Target, a DUF1284 domain-containing protein from a Nitrospirota bacterium (possibly just one domain of it): MIKLRGHHLVCLHFFSGESFSEEFISNLRDIKKRANEGETINTGYQADDICKMCVYLKNKKCLYSENADIEIMNMDKTAMALLELKQNTNLKWQKISARLPSMFKDWYIKYCVECDWLNICRKNKEFLKLIAAF

Starting nanobody (VHH): QVQLQESGGGSVQAGGSLTLSCAASGYIDEKAIMGWFRQAPGKENEGVAAIWRDIDVTTYADSVKGRFTISRDNAKDTVYLRMNSLKPEDTAIYYCASIEVTRRLQRLVYYWGQGTQVTVSS

The two are predicted to dock like this:
């Protein structure tokens, strides 16, 4: 069972892990493989299986920037609301992927335009496919 | 507000080429997505091609991949659609569009040109 926090349910469709450590990228790749192969996803609002290998995780908080932990928590809440998911929900990755077209415009407006990773995501085919539906 | 004006439409025989231009005036958001839509008689509007203003990332409809090329010249605030190997089914009114996020209002805003006719005869 793979634990993923709210914004990872959306952004891991597009994010490749560039600029992170080899340990982080390896873990990300493994989790994506397991998700694509049908392993159950459990939803939440806390540091998850991706965060475990992140250099910014300390004491269960994200230290990417001064207010990152609060900002990421708000992103998680927004992602869960837009995906119409509650915490501690079990589902398949493909079901999450199927919900993206209906929520991605709102997500893009609120978070992607100012995101540090936008240039990476803009090279992703699935990201561009969602943008094309605008 | 941005204003968009298309040019370069016209009539051409199948297999021919045309280049459409879209000149923008006024303020354009630096992360705007600019592109082309078309509407054939009796059909719904469809996206043709798009390009980001700030980087060379493009998208194309499957029906035009390999035949059409979108490009931009930010010094002239102009977007181009180079159309090669034209087919009768490419006949449509082509509209330039700019898609921007209004950060203060947190919403997408669409700006449209007036359209330019492209007619491809067999």
């Amino acid at each position: 069972m793979i634990k993923l926090r709210g914004h990872h349910l959306v952004c891991l469709h597009f994010f490749s892990g560039e600029s992170f450590s080899e340990e982080f990228i390896s873990n990300l790749r493994d989790i994506k493989k397991r998700a694509n192969e049908g392993e159950t996803i459990n939803t939440g609002y806390q540091a998850d299986d991706i965060c475990k290998m992140c250099v910014y995780l300390k004491n269960k908080k994200c230290l990417y920037s001064e207010n990152a932990d609060i900002e990421i928590m708000n992103m998680d809440k927004t992602a869960m609301a837009l995906l119409e998911l509650k915490q501690n929900t079990n589902l398949k990755w493909q079901k999450i992927s199927a919900r993206l077209p209906s929520m991605f415009k709102d997500w893009y407006i609120k978070y992607c335009v100012e995101c540090d990773w936008l240039n990476i995501c803009r090279k992703n085919k699935e990201f561009l496919k969602l943008i094309a539906a605008f | 507000q941005v204003q968009l004006q298309e040019s370069g439409g016209g009539s051409v025989q199948a297999g021919g080429s045309l280049t459409l231009s879209c000149a923008a005036s006024g303020y354009i958001d630096e992360k705007a997505i600019m592109g082309w839509f078309r509407q054939a008689p009796g059909k719904e509007n469809e996206g043709v091609a798009a390009i980001w203003r700030d980087i060379d990332v493009t998208t194309y409809a499957d029906s035009v991949k390999g035949r059409f090329t979108i490009s931009r010249d930010n010094a002239k605030d102009t977007v181009y659609l180079r159309m090669n190997s034209l087919k009768p089914e490419d006949t449509a009114i082509y509209y330039c569009a700019s898609i921007e996020v209004t950060r203060r209002l947190q919403r997408l805003v669409y700006y449209w040109g007036q359209g330019t006719q492209v007619t491809v005869s067999s």

The site is the target's C-terminal stretch, from Lys105 to Phe134. It is mostly helical and mixes hydrophobic side chains with charged ones, chiefly basic. Numbering is sequential along each chain, with no antibody scheme applied. All structures here are predictions, and every effect comes from a computed rating of the modelled interface, not from a measurement. Each mutant is compared with the parent, meaning the best design so far. The first parent is the starting nanobody, which the model cannot place on the target with confidence.

Gln106Glu, in CDR3, leaves predicted binding essentially unchanged. Neither the amide nor the acid gives the nanobody a reliable position on the target, so there are no contacts to compare. Gln106 stays.

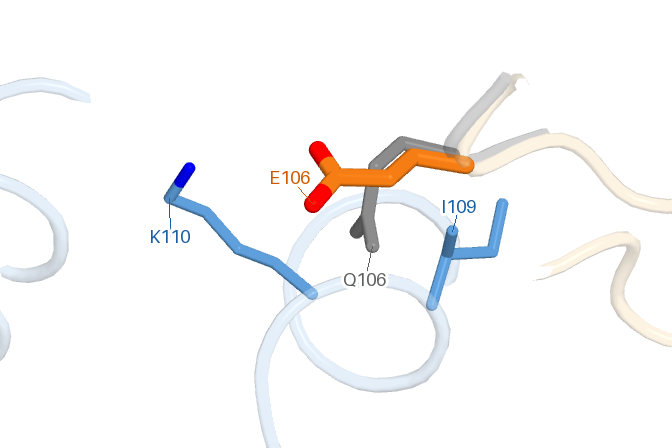
Gln106Glu near target Ile109 and Lys110, with the old side chain in gray, the new one in orange and target residues in blue. In every panel, a dashed line is a polar contact in that particular model; the text goes by what most predictions agree on, which may be fewer bonds.

Val57Asp, in CDR2, is predicted to strengthen binding greatly. The nanobody now settles into a defined pose, with Asp57 at the fringe of target Arg122, Lys123, Asn124 and Leu128. An acid may suit this basic neighborhood, but it forms no salt bridge, and such light contacts do not explain so large a gain. This mutant becomes the parent.

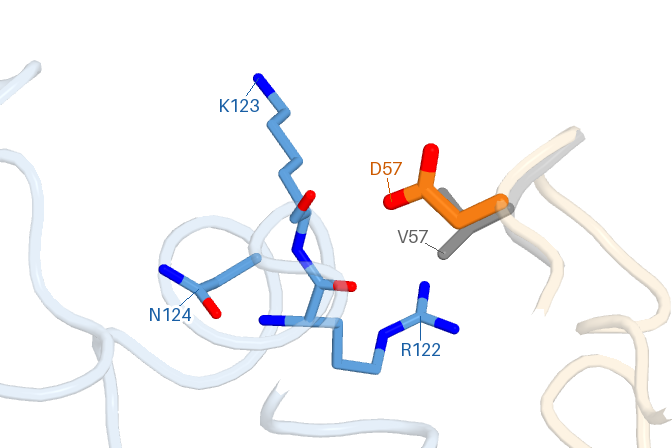
Val57Asp beside target Arg122, Lys123 and Asn124, with the old binder laid onto the new pose.

With Asp57Tyr/Thr102Val, computed binding goes down sharply. In the parent, Asp57 skirts the patch around target Arg122, and Thr102 in CDR3 grazes target Val113. The mutant has no dependable pose at all. Either the bulky ring or the loss of a polar group at either position could be responsible, and both substitutions are dropped.

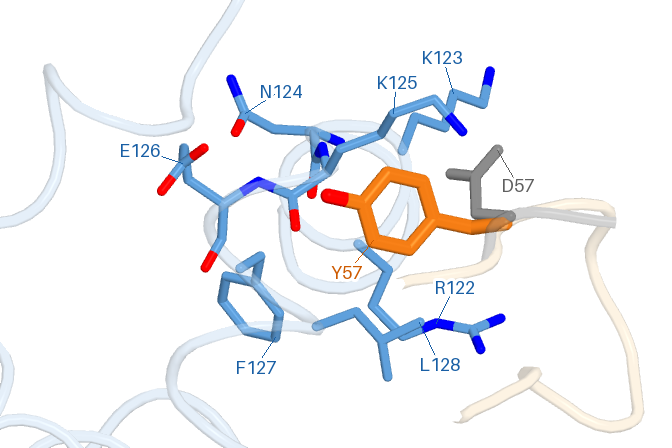
Asp57Tyr beside target Arg122 through Leu128, with the mutant laid onto the earlier design's pose.

Val101Asn, in CDR3, makes no real difference to predicted binding. Val101 rests against target Tyr108 and hydrogen bonds to it through the backbone, whereas Asn101 lies against target Val113. Elsewhere, binder Trp52 gains contact with target Ile131, and binder Ile99 and Tyr110 engage target Ala132. The losses and gains may cancel, and the parent keeps valine.

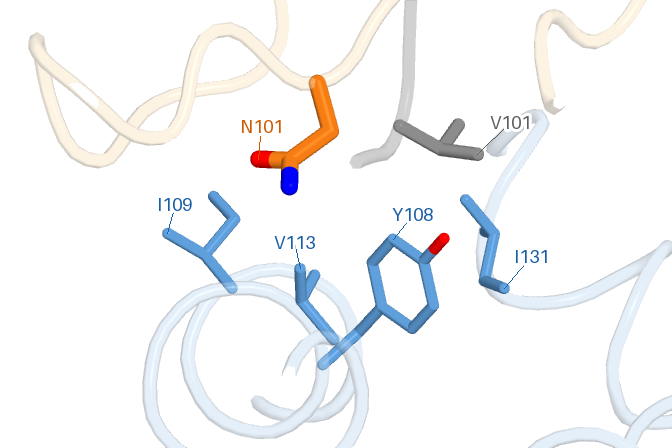
Val101Asn among target Tyr108, Ile109, Val113 and Ile131.

Predicted binding is also about the same with Ile33Val, in CDR1. Valine is one carbon shorter but still reaches target Leu128 and Ile131, so either branched hydrophobic residue seems adequate. Binder Lys31, Trp52 and Leu108 pick up contacts with target Leu118, Ile131 and Phe134, respectively, without net benefit. Ile33 is retained.

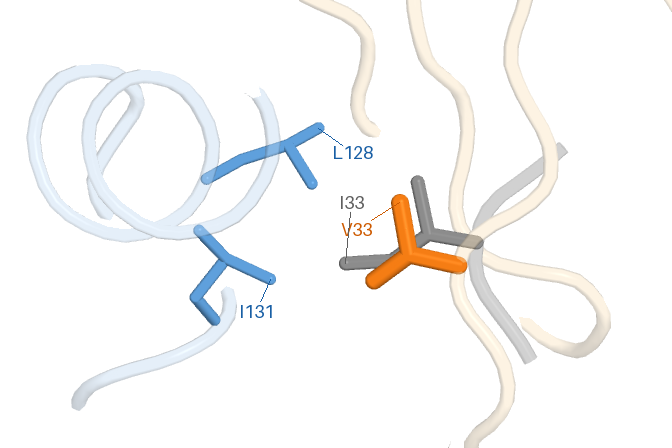
Ile33Val against target Leu128 and Ile131.

Thr58Ser, in CDR2, is predicted to boost binding. Threonine brushes target Lys125 and Leu128, and serine brushes only Leu128. Binder Lys31 gains packing on target Leu118, as does binder Trp52 on target Ile131, but both contacts also appear with Ile33Val, so they are not a sufficient explanation. Removing the branch may let CDR2 sit more comfortably. Ser58 joins Asp57 in the new parent.

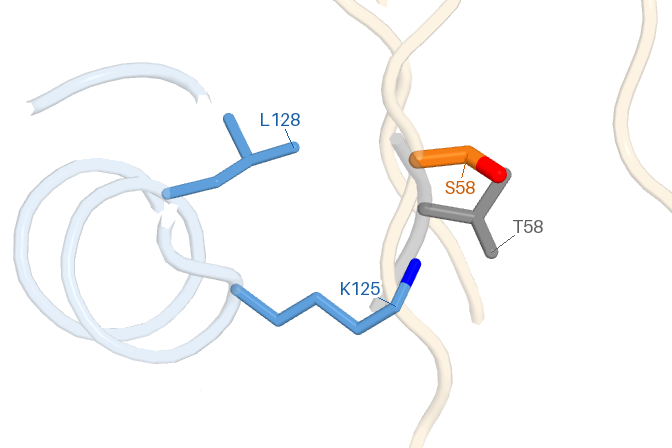
Thr58Ser near target Lys125 and Leu128.

Gln106Arg is predicted to weaken binding. Glutamine makes only glancing contact with target Ile109, while arginine hydrogen bonds to the backbone of target Ile109 and Lys110 and forms a salt bridge with target Glu114. However, binder Arg103 loses its own bridge to Glu114. The two arginines appear to compete for that carboxylate, a reminder that a new contact can displace an existing one. Gln106 stays.

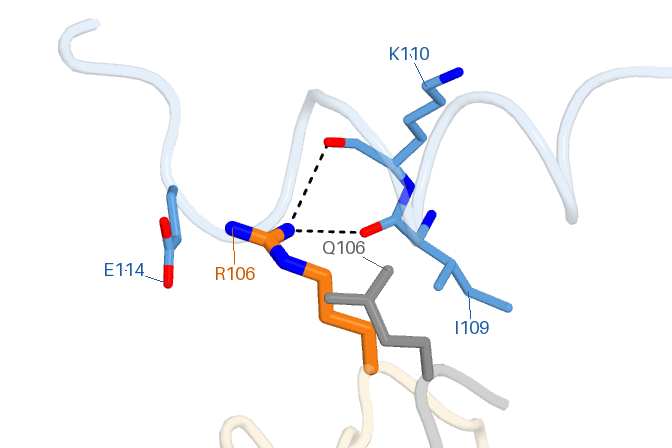
Gln106Arg with target Ile109, Lys110 and Glu114.

Computed binding goes down with Asp54Glu, in CDR2. Both acids form a salt bridge with target Arg122. The mutant even adds a hydrogen bond from binder Lys31 to the backbone of target Val113, plus packing between binder Asp57 and target Lys125. The contacts do not account for the decline, though the longer, more flexible glutamate may fit the spacing less well. Aspartate is kept.

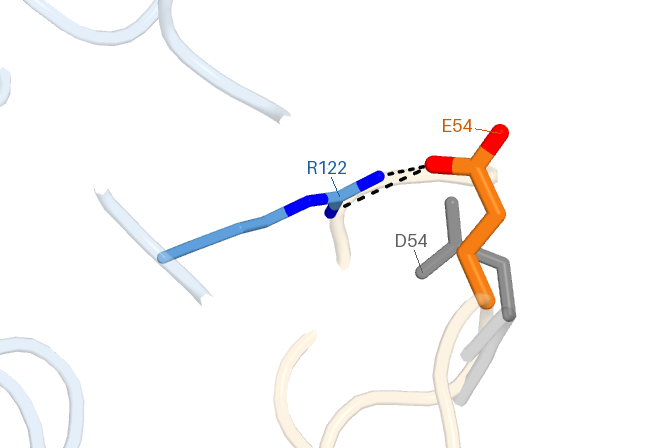
Asp54Glu facing target Arg122.

Ile51Phe, also in CDR2, is predicted to diminish binding severely. Isoleucine only just reaches target Leu128, and phenylalanine makes no consistent contact. Binder Ala50 and Thr59 lose their packing on target Phe134, which binder Leu108 now touches, and binder Lys31 leaves target Leu118. Position 51 usually faces into a nanobody's core, so the ring may distort the strands that present its neighbors. Ile51 remains.

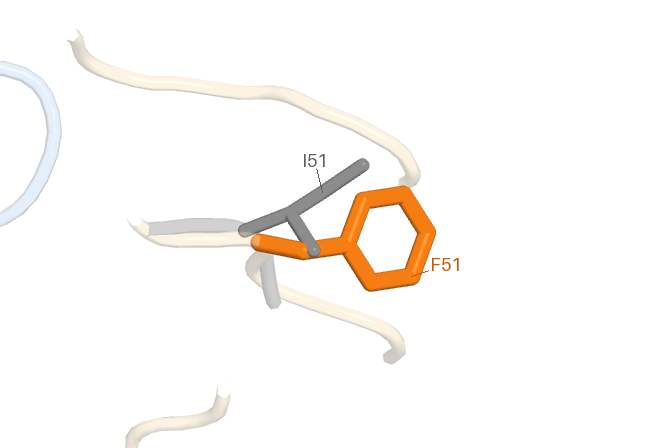
Ile51Phe, with the old binder laid onto the new pose and no target residue close enough to draw.

Ile55Leu/Arg107Tyr leaves computed binding about level. Leu55 in CDR2 lies against target Arg122 as isoleucine does, and Tyr107 in CDR3, like arginine, only skims target Ile109. Other contacts reshuffle. For example, binder Trp52 gains a hydrogen bond to the backbone of target Arg122 but loses its packing on target Tyr108. The pair is tolerated but not carried forward.

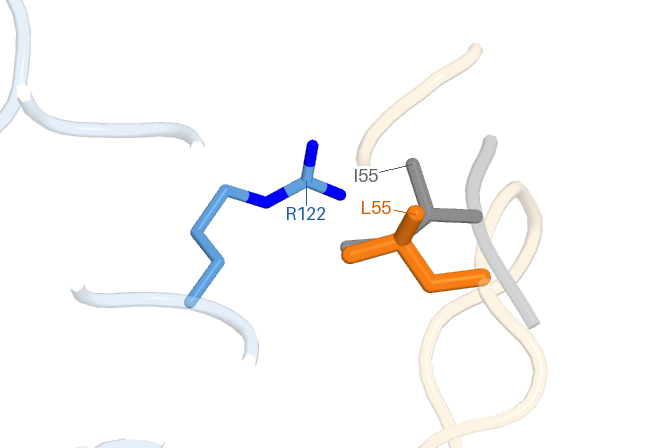
Ile55Leu next to target Arg122.

With Ile99Val, in CDR3, predicted binding is reduced. Neither side chain touches the target consistently in this comparison, so the contacts offer no explanation. Isoleucine's extra carbon may support the base of the loop or help fill space near target Ala132. The parent keeps Ile99.

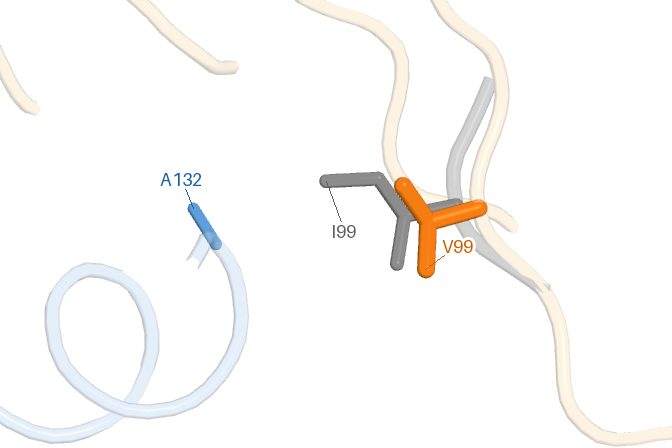
Ile99Val near target Ala132.

Asp56Pro/Asp57Val, in CDR2, makes computed binding go up. Position 56 has no lasting target contact before or after. Asp57 merely grazes target Arg122 and Leu128, whereas Val57 packs against target Lys123 and Lys125, presumably along their hydrocarbon stems. Binder Trp52 also gains a hydrogen bond to the backbone of target Arg122.

Valine is the residue that the starting nanobody has at 57, so its value evidently depends on context, which now includes Pro56 and Ser58. Proline may stiffen the loop in a useful shape, but neither substitution can be credited alone. Both enter the parent.

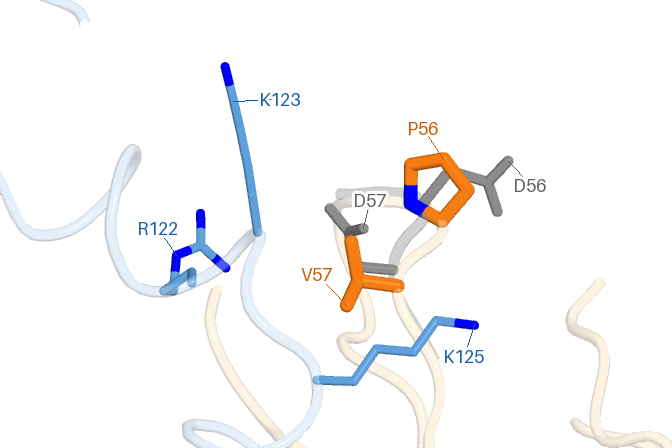
Asp56Pro/Asp57Val beside target Arg122, Lys123 and Lys125.

Ser58Ala has no appreciable effect on predicted binding. Both residues sit just within reach of target Lys125 and Leu128. The hydroxyl therefore seems dispensable, which fits the idea that serine's advantage over threonine lies in being small and unbranched. Serine stays.

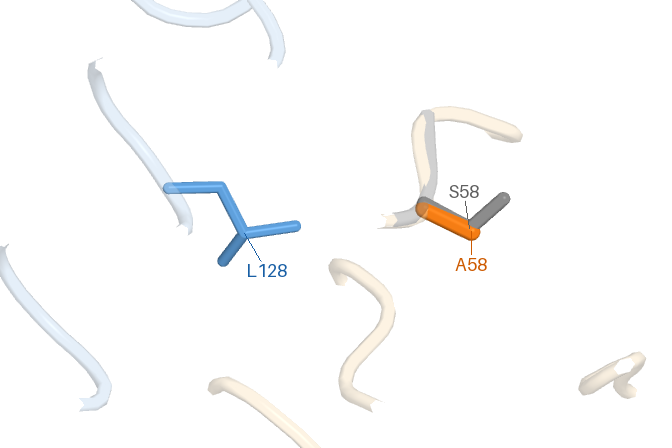
Ser58Ala near target Leu128.

For Ala50Val, in CDR2, predicted binding is virtually unchanged. Valine keeps alanine's packing on target Leu128 and Phe134 and adds target Ala132. Binder Val101 gains a backbone hydrogen bond to target Tyr108 but leaves target Val113, while binder Lys31 and Tyr110 lose contacts with target Leu118 and Lys105, respectively. There seems to be room for valine but no net reward, and Ala50 is retained.

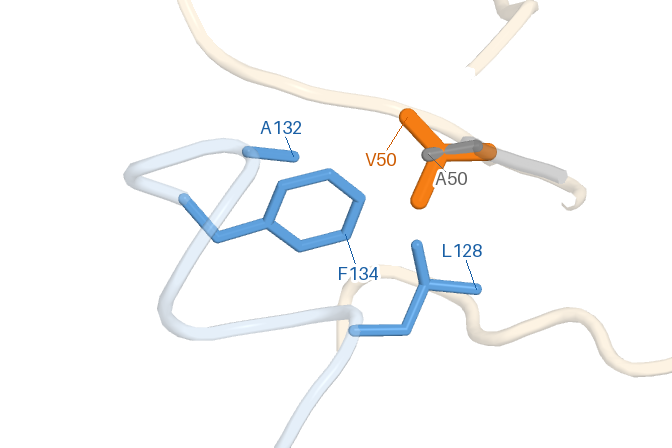
Ala50Val against target Leu128, Ala132 and Phe134.

Thr59Phe, in CDR2, barely moves computed binding. The ring covers target Leu128, Lys129 and Phe134, as threonine does, and extends to target Lys125. Meanwhile, the salt bridge from binder Asp62 to target Lys129 disappears, along with packing by binder Lys31 on target Leu118 and binder Leu108 on target Ile131. These losses may offset the wider coverage. Thr59 stays.

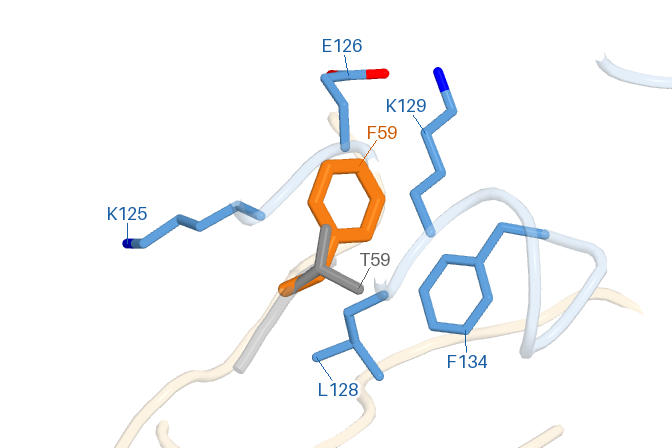
Thr59Phe among target Lys125, Glu126, Leu128, Lys129 and Phe134.

Thr59Ser likewise leaves predicted binding much as it is. Serine still packs on target Leu128 but gives up target Lys129 and Phe134. Since larger and smaller residues both match threonine, the extent of packing here does not appear to be limiting. The parent is unaltered.

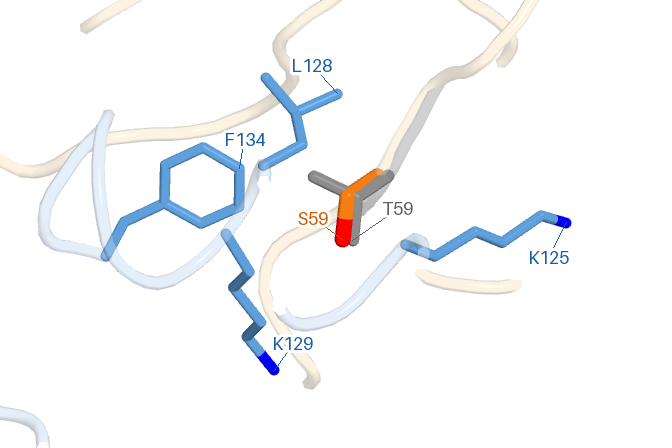
Thr59Ser with target Lys125, Leu128, Lys129 and Phe134.

Arg103Lys, in CDR3, is predicted to neither strengthen nor weaken binding noticeably. Lysine preserves the salt bridge with target Glu114 but lacks arginine's packing on target Val113. This suggests that the charge matters more than the particular side chain carrying it. Arg103 is kept.

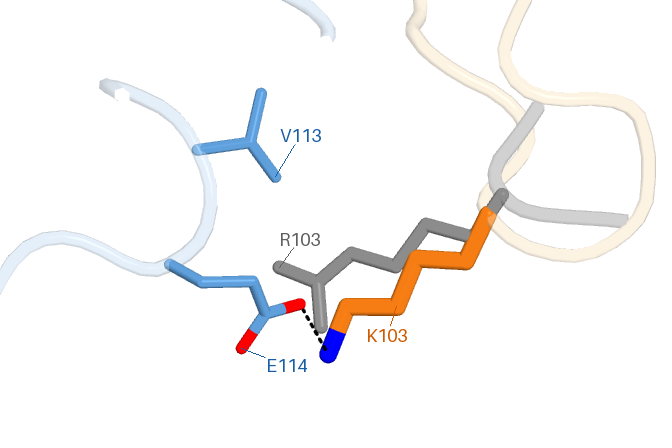
Arg103Lys beside target Val113 and Glu114.

The best design overall is the parent established by Asp56Pro/Asp57Val. Because position 57 returns to valine, it differs from the start only by Asp56Pro/Thr58Ser, yet it has a confidently modelled interface and greatly improved predicted binding.

Final nanobody: QVQLQESGGGSVQAGGSLTLSCAASGYIDEKAIMGWFRQAPGKENEGVAAIWRDIPVSTYADSVKGRFTISRDNAKDTVYLRMNSLKPEDTAIYYCASIEVTRRLQRLVYYWGQGTQVTVSS

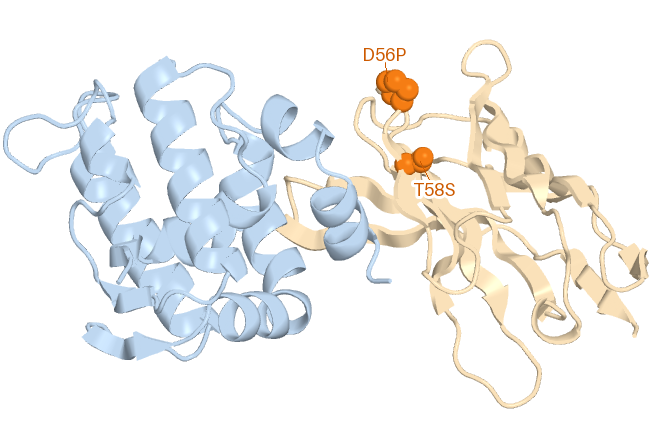
The whole final complex, with the target in pale blue, the binder in pale orange and side chains that differ from the start as orange spheres.

For this target, the predictions favor a hydrophobic center with matched charges around it. Binder Trp52 lays a large aromatic surface against target Tyr108, Arg122, Phe127, Leu128 and Ile131 and hydrogen bonds to the Arg122 backbone, although no mutant tests it directly. Small or branched hydrophobic residues at binder positions 33 and 50 cover target Leu128, Ile131 and Phe134. From CDR3, Ile99 meets target Ala132, Val101 and Leu108 pack around target Tyr108, and Tyr110 hydrogen bonds to target Lys105 and the Ala132 backbone.

At the edges, the models favor aspartate at binder position 54 for target Arg122, with isoleucine or leucine alongside at 55, and arginine or lysine at 103 for target Glu114. The binder's framework Tyr60 and Asp62 engage target Lys129. In CDR2, the preferred combination is Pro56 with Val57, followed by a small unbranched residue at 58, while 59 accepts a range of sizes.

The binder changes that the predictions disfavor are phenylalanine at 51, the longer acid at 54, valine in place of Ile99, a competing arginine at 106, and Tyr57 combined with Val102. Positions with little direct contact, such as 51, 58 and 99, deserve as much care as those that visibly grip the target.